Q: Which surface of the target does this nanobody cover?

A: The target is a STAS domain-containing protein from Gammaproteobacteria, and the nanobody covers a mostly helical surface where hydrophobic side chains lie beside a glutamate and an arginine. Every structure and change in binding described here is a computational prediction, not an experimental observation.

Q: Here is the target sequence: MTSIERFSEGALSIQETGTETTLTLRFQGKSIVRSANDALLPVILDTMERAAKQSLRLVLDFRGLTYMNSSSFAPIIKVLEKARMGEDHVTIIYSSEQKWQEVSFSALTIFQTQDGRITITGAYHDERTQ

And here is the starting nanobody: EVQLVESGGGLVQPGGSLTLSCAASGFSISNAILAWYRQAPGKKRELVAYINPEGVTVYMKSVKGRFTISRDNAKNSVYLQMNSLRAEDTAVYYCAALNIDVIFNYWGQGTLVTVSS

Predicted starting complex, target first:
């Protein structure tokens, strides 16, 4: 499995991995980026575009984050809005073991679709060791 | 205290129209994503319509073209205009707000819409 670093600034890194059905961005560390729409949104949108062209599901995996400031949610919301308006398949994975993630990411379930095109899922641990 | 209060529900015949209103207090909706959900008996709650602070809207497939969501930031209110109502639209309708600044959802108490001959 090949991991490609797509972002590294301060205490935050984002690694991209892919399978035959998914493109995954794995967020690790702490996100304290002040202008998250300028710093993070281009990375996520580029990956979303590449996933769409290959008919892949975009996976945003936040389980490796220990902290995220409120401005960092803005690009996530914009990605979910774009997916809601289009045909993109998007999965958000967050850690149910971290209370702040459970509270914050469960609020984003407003974007879920009944057909599973957009899903927001809590998980207890990252089963993939990389 | 944050409150969302729905009103405007009632009994209507198929093909009729109804306007739901949701008044917010305790926070400003200017930076909120506002939505209407509905829950029919025995069914899961589902998103009906949504509007963001910039006015971008999303509708579920079965209501697109019949329902219109709108916001009035000056009145701190969100509305759902429902036209060409069908029996399948019978449900309790809930107003919801996602406060983007603190990433927190608020929910109303619901208003019943019944579409029946």
């Amino acid at each position: 499995m090949t991991s490609i670093e797509r972002f590294s600034e301060g205490a935050l890194s984002i690694q991209e991995t892919g399978t035959e059905t998914t493109l995954t961005l794995r967020f690790q560390g702490k996100s304290i980026v002040r202008s998250a729409n300028d710093a993070l949104l281009p990375v996520i949108l580029d990956t979303m575009e590449r996933a769409a062209k290959q008919s892949l599901r975009l996976v945003l995996d936040f389980r490796g984050l220990t902290y995220m400031n409120s401005s960092s949610f803005a690009p996530i919301i914009k990605v979910l809005e774009k997916a809601r308006m289009g045909e993109d398949h998007v999965t958000i994975i967050y850690s149910s073991e971290q209370k702040w993630q459970e509270v914050s990411f469960s609020a984003l379930t407003i974007f879920q679709t009944q057909d599973g095109r957009i899903t927001i899922t809590g998980a207890y641990h990252d089963e993939r060791t990389q | 205290e944050v409150q969302l209060v729905e009103s405007g529900g009632g009994l209507v015949q198929p093909g009729g129209s109804l306007t739901l209103s949701c008044a917010a207090s305790g926070f400003s909706i200017s930076n909120a994503i506002l939505a209407w959900y509905r829950q029919a008996p025995g069914k899961k709650r589902e998103l009906v319509a949504y509007i963001n602070p910039e006015g971008v809207t999303v509708y579920m497939k079965s209501v697109k073209g019949r329902f219109t969501i709108s916001r009035d930031n000056a009145k701190n209110s969100v509305y759902l205009q429902m036209n060409s109502l069908r029996a399948e639209d019978t449900a309790v309708y809930y107003c919801a707000a996602l406060n983007i600044d603190v990433i927190f959802n608020y929910w109303g108490q619901g208003t019943l819409v019944t579409v029946s001959s």

Numbering each chain sequentially, without an antibody scheme, where do they meet?

A: In the binder's CDR3, I100 rests against target I77, I103 against target F73 and S104, and N105 against target A107. In CDR2, binder Y50, V56 and V58 meet target F111, M85 and R84 respectively, while binder N52 hydrogen-bonds to target E81. From the binder's framework, Y37 hydrogen-bonds to the backbone of target I110, and E46 to target Q114.

Q: Call the best binder at each stage the template, with every mutation made on it. What does N105→L in CDR3 do?

A: It is computed to be favorable, and this variant becomes the template. Leucine gives up asparagine's hydrogen bond to the backbone of target A107, but stays against that residue and also reaches target I110. Elsewhere, binder L98 gains contact with A107, and binder E46 loses its bond to target Q114. The added hydrophobic contact apparently outweighs the lost hydrogen bonds.

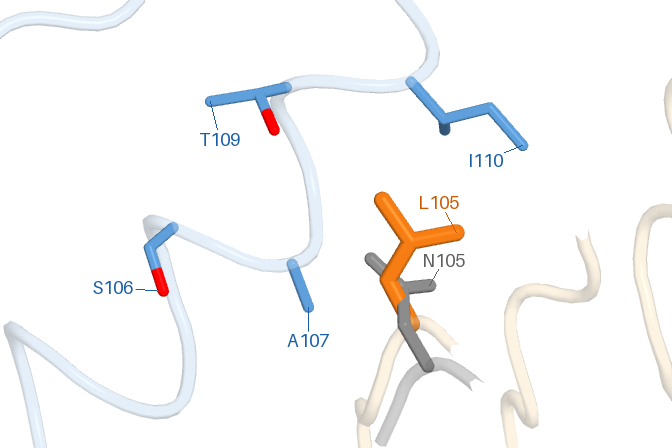
N105→L is shown with the old side chain in gray, the new one in orange, and target residues including A107 and I110 in blue. Throughout, dashed lines are the polar contacts of just the one model drawn; some don't hold up in repeat predictions, and the text doesn't count them.

Q: What about I33→T in CDR1?

A: The variant scores below the template. Isoleucine lies against target F111, whereas threonine only grazes target E81 and I110. Binder L98 picks up contact with F111, but that seems not to compensate for a smaller, more polar side chain at 33.

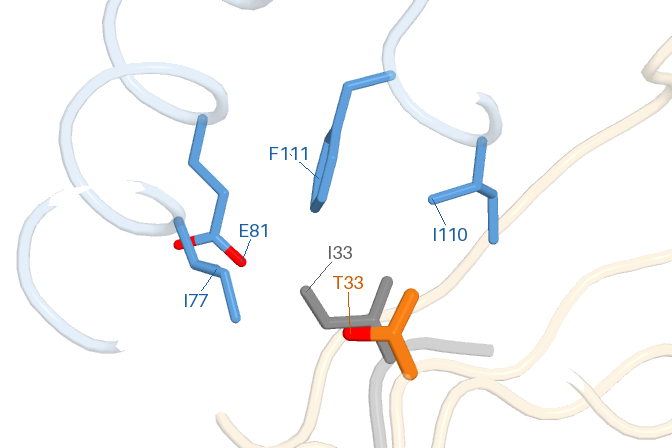
I33→T is shown with target I77, E81, I110 and F111.

Q: How does I103→P in CDR3 fare?

A: It is a far poorer predicted binder. Isoleucine contacts target F73 and S104, while the proline variant cannot be placed reliably on the target. Proline may both remove that packing and restrict the loop's backbone.

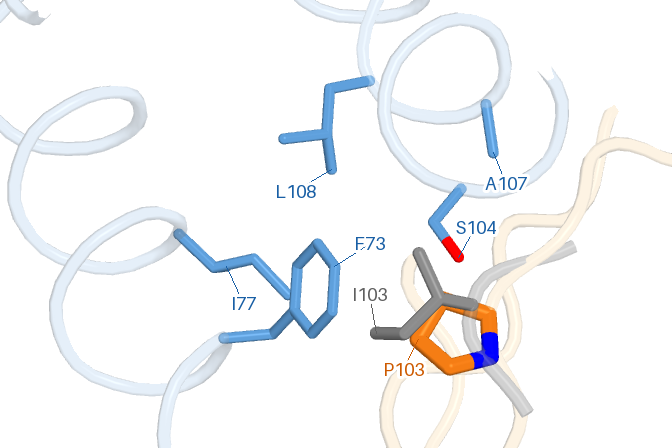
I103→P is overlaid on the template's pose near target F73 and S104.

Q: And I103→L?

A: It scores about level with the template, so isoleucine stays. Leucine keeps target F73 but loses S104, while binder Y50 gains packing and a hydrogen bond with target E81. The loss and gain may offset each other.

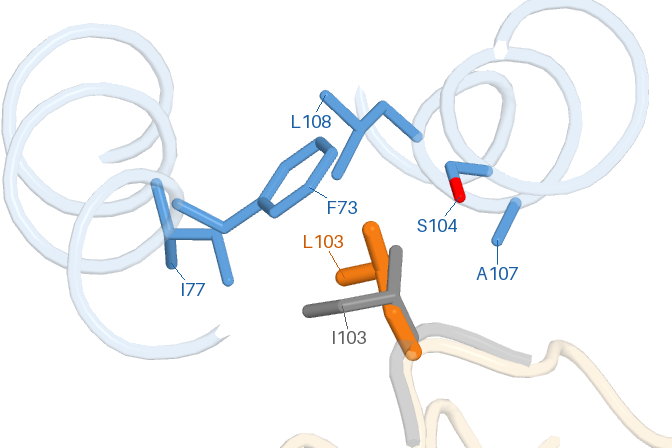
I103→L appears among target F73, I77, S104, A107 and L108.

Q: In CDR2, what happens with N52→F?

A: This mutation is computed to be strongly unfavorable. Asparagine sits against target E81 and hydrogen-bonds to it. There is no trustworthy pose for the variant, but phenylalanine's side chain cannot make that bond, and a bulky nonpolar ring probably suits the carboxylate poorly.

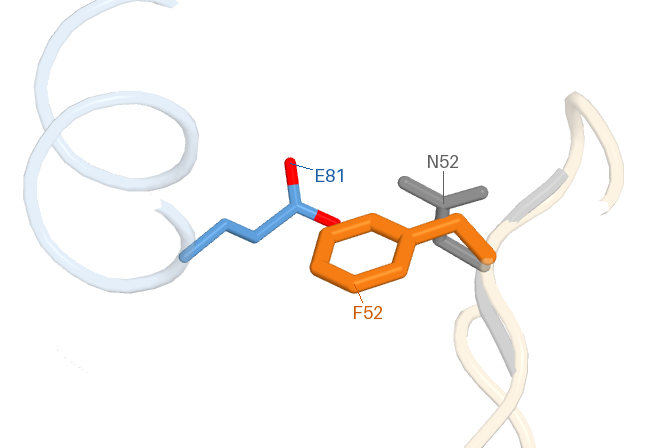
N52→F is laid onto the template's pose beside target E81.

Q: What does I100→L do in CDR3?

A: It gives a better predicted binder and joins N105→L in the template. Both side chains rest against target I77, so the contacts do not explain the gain. Leucine branches farther from the backbone and might simply fit more comfortably.

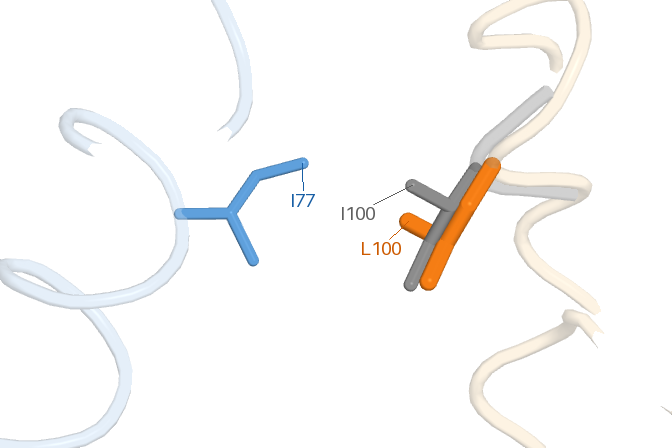
I100→L is shown next to target I77.

Q: How does I103→L compare on this template?

A: Here it scores below the template and is not kept. Leucine again holds target F73 and loses target S104, but now binder F104 also loses target V103, and binder Y50 makes no new contact. The same mutation can evidently fare differently once a nearby loop residue changes.

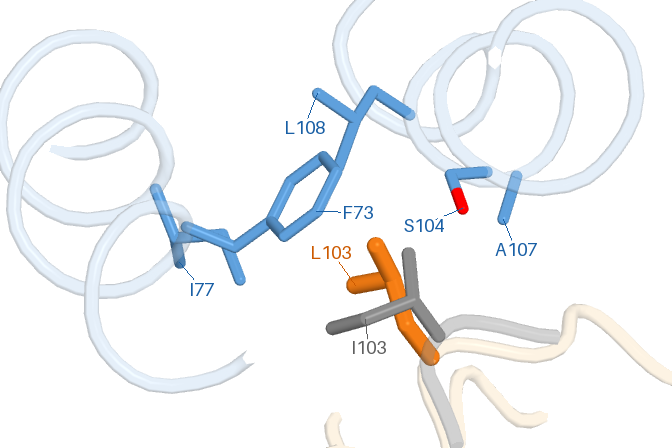
I103→L is drawn with target residues including F73 and S104.

Q: What about L98→D, also in CDR3?

A: The variant scores far below the template. Leucine lies against target A107 and I110. With aspartate, the binding arrangement is uncertain; a likely cause is the cost of burying a charge against those nonpolar residues.

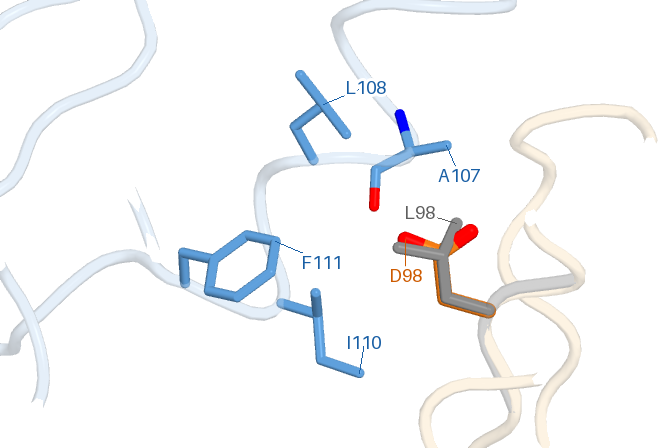
L98→D is superimposed on the template's pose by target A107, L108, I110 and F111.

Q: And L98→W?

A: That too is a much poorer predicted binder, with no dependable pose. Tryptophan is hydrophobic but may be too large for leucine's place against target A107 and I110. Together, these variants suggest that position 98 needs both nonpolar character and moderate size.

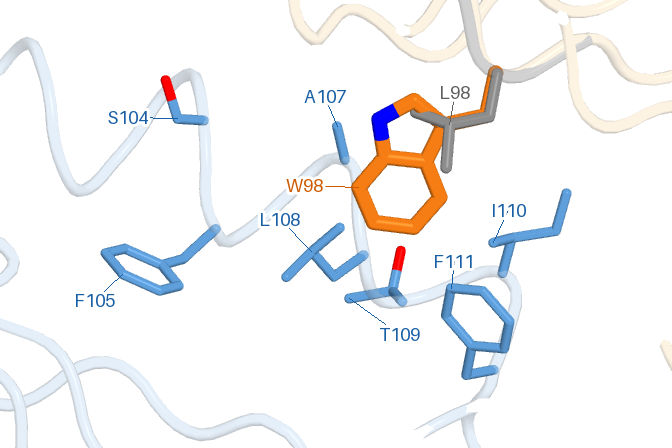
L98→W is overlaid on the template's pose among target residues including A107, I110 and F111.

Q: What is the effect of F104→D in CDR3?

A: It is computed to be roughly neutral, and phenylalanine stays. The ring contacts target V103, whereas aspartate only brushes target A107. That packing seems dispensable, and this position may be exposed enough to accept a charge.

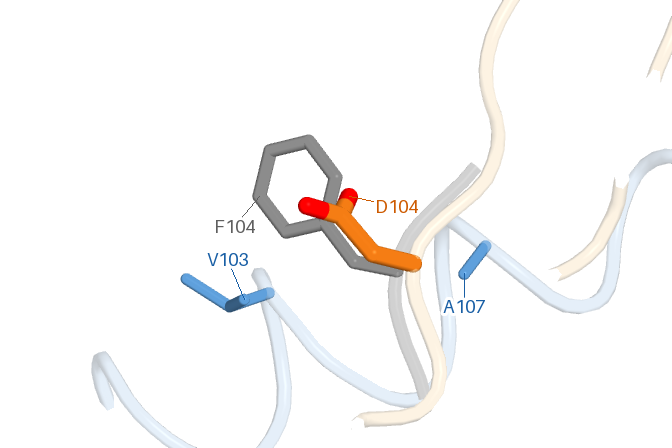
F104→D is shown with target V103 and A107.

Q: How does I103→S do?

A: It scores far below the template. No reliable pose shows what becomes of the contacts with target F73 and S104, but small, polar serine is unlikely to cover them as isoleucine does. Given proline and leucine as well, both hydrophobic bulk and shape appear to matter here.

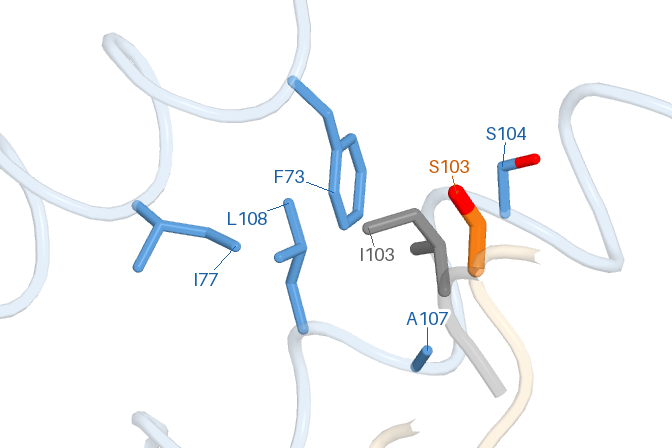
I103→S is placed on the template's pose near target F73 and S104.

Q: Back in CDR2, what about V56→T?

A: Predicted binding is essentially unchanged, and the template keeps valine. Threonine has a similar shape and preserves the contact with target M85, so its hydroxyl seems neither to help nor to hurt.

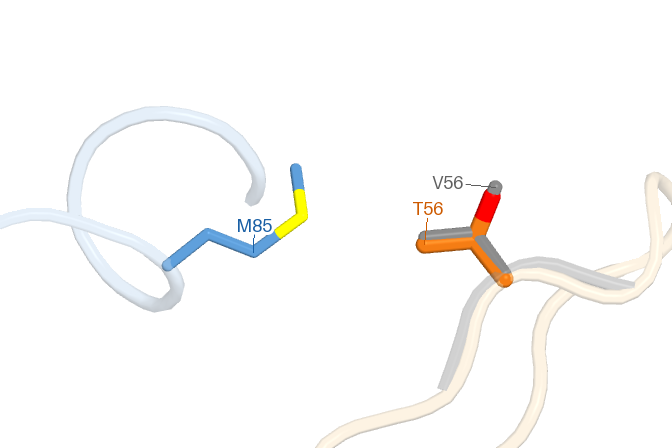
V56→T appears beside target M85.

Q: And V58→I in the same loop?

A: The variant scores above the template and replaces it, carrying N105→L and I100→L along. Valine meets target R84; isoleucine keeps that contact and extends to target M85. Its extra carbon plausibly adds hydrophobic packing against the methionine.

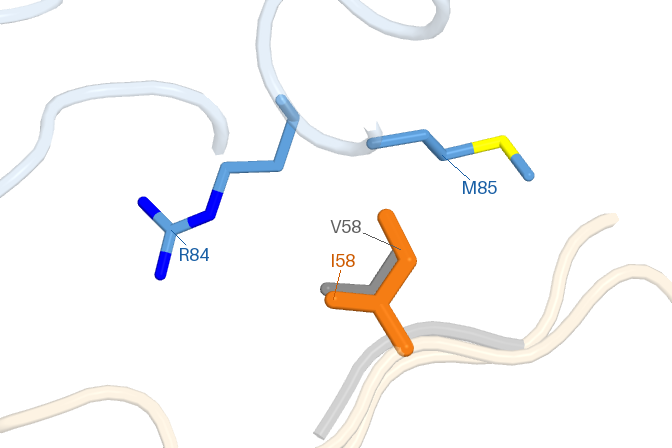
V58→I is drawn with target R84 and M85.

Q: What does L105→G do in CDR3?

A: It is computed to be unfavorable, so leucine stays. Leucine covers target A107 and I110, while glycine hardly reaches A107. Binder K44 gains contact with target Q114, apparently too little to make up the loss. This supports the value of a hydrophobic side chain at 105.

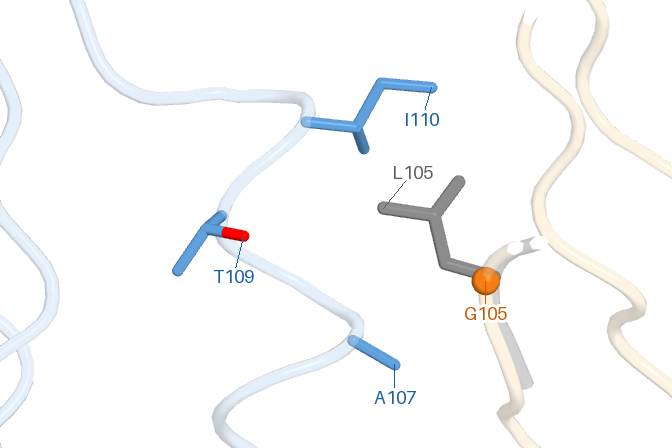
L105→G is shown with target A107, T109 and I110.

Q: How does I33→T fare on the current template?

A: It is again a poorer predicted binder. Isoleucine now only skims target I77, I110 and F111, and threonine just grazes target E81. Such light contacts explain little, though nonpolar character may still help beside that hydrophobic patch.

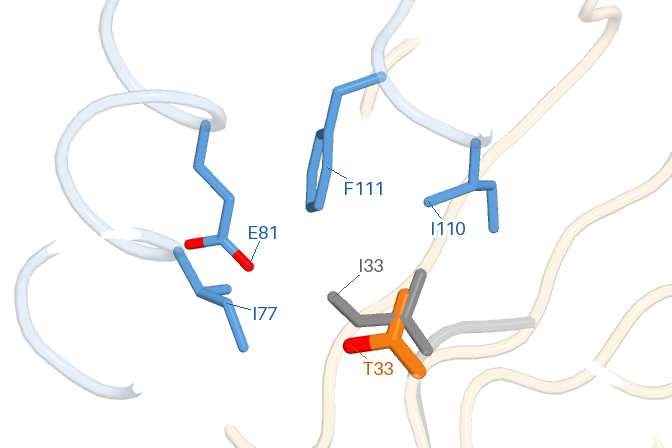
I33→T appears near target I77, E81, I110 and F111.

Q: And I33→Y?

A: This variant scores far below the template. In place of isoleucine's glancing contacts, tyrosine presses against target I77, E81 and F111 and hydrogen-bonds to E81, while binder A35 gains contact with target I110. These contacts do not account for the result. The ring may bring crowding or strain, and a fuller interface need not improve predicted binding.

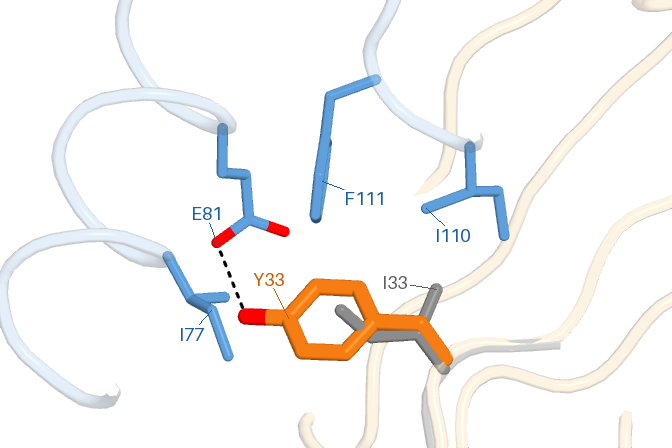
I33→Y is drawn among target I77, E81, I110 and F111.

Q: What about V56→I in CDR2?

A: It scores about the same as the template, and valine is retained. Valine rests against target M85, whereas isoleucine makes only faint contact with target E81 and M85. As with threonine, the position seems tolerant of modest changes.

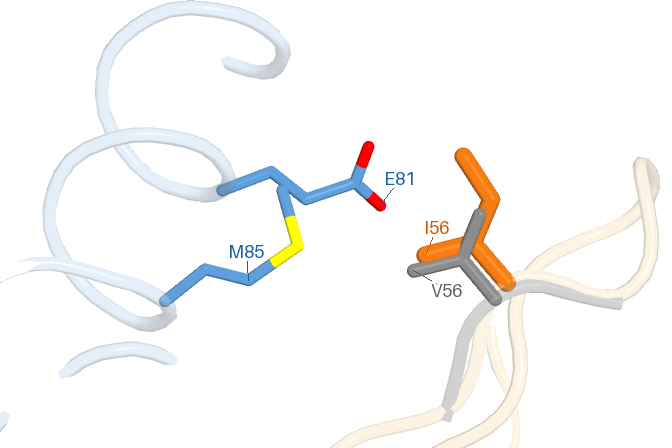
V56→I is shown beside target E81 and M85.

Q: Which design ranks highest overall?

A: The variant combining V58→I, I100→L and N105→L. It is a far better predicted binder than the starting nanobody, and its interface is modelled with confidence.

Its sequence is: EVQLVESGGGLVQPGGSLTLSCAASGFSISNAILAWYRQAPGKKRELVAYINPEGVTIYMKSVKGRFTISRDNAKNSVYLQMNSLRAEDTAVYYCAALNLDVIFLYWGQGTLVTVSS

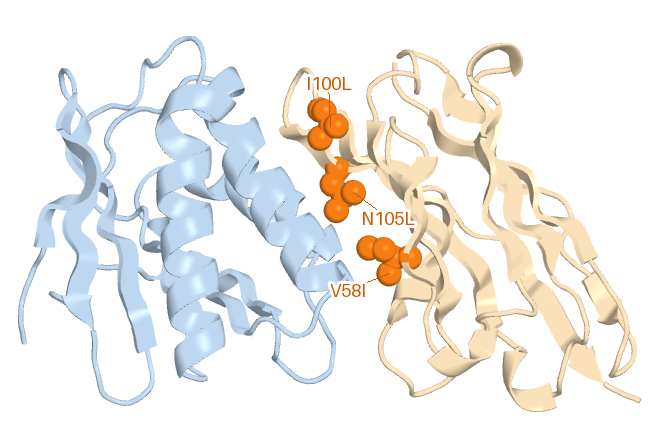
The whole complex is shown with the target in pale blue, the binder in pale orange, and the side chains from V58→I, I100→L and N105→L as orange spheres.

Q: What does this target want from a binder?

A: The predictions favor medium-sized aliphatic side chains against its helices. In CDR3, that means leucines at 98 and 105 over target A107 and I110, leucine at 100 near target I77, and isoleucine at 103 against target F73 and S104. Isoleucine is also favored at binder position 58, spanning target R84 and M85, and at 33, where it outranks threonine and tyrosine.

Hydrogen bonds accompany this packing. Binder N52 and Y50 bond to target E81, and binder Y37 to the backbone of target I110, though of these only N52 is probed by a mutation. Binder positions 56 and 104 tolerate the substitutions tried.

The predictions argue against charge or a large ring at binder position 98, proline or serine at 103, glycine at 105, tyrosine at 33, and phenylalanine in place of the hydrogen-bonding side chain at 52.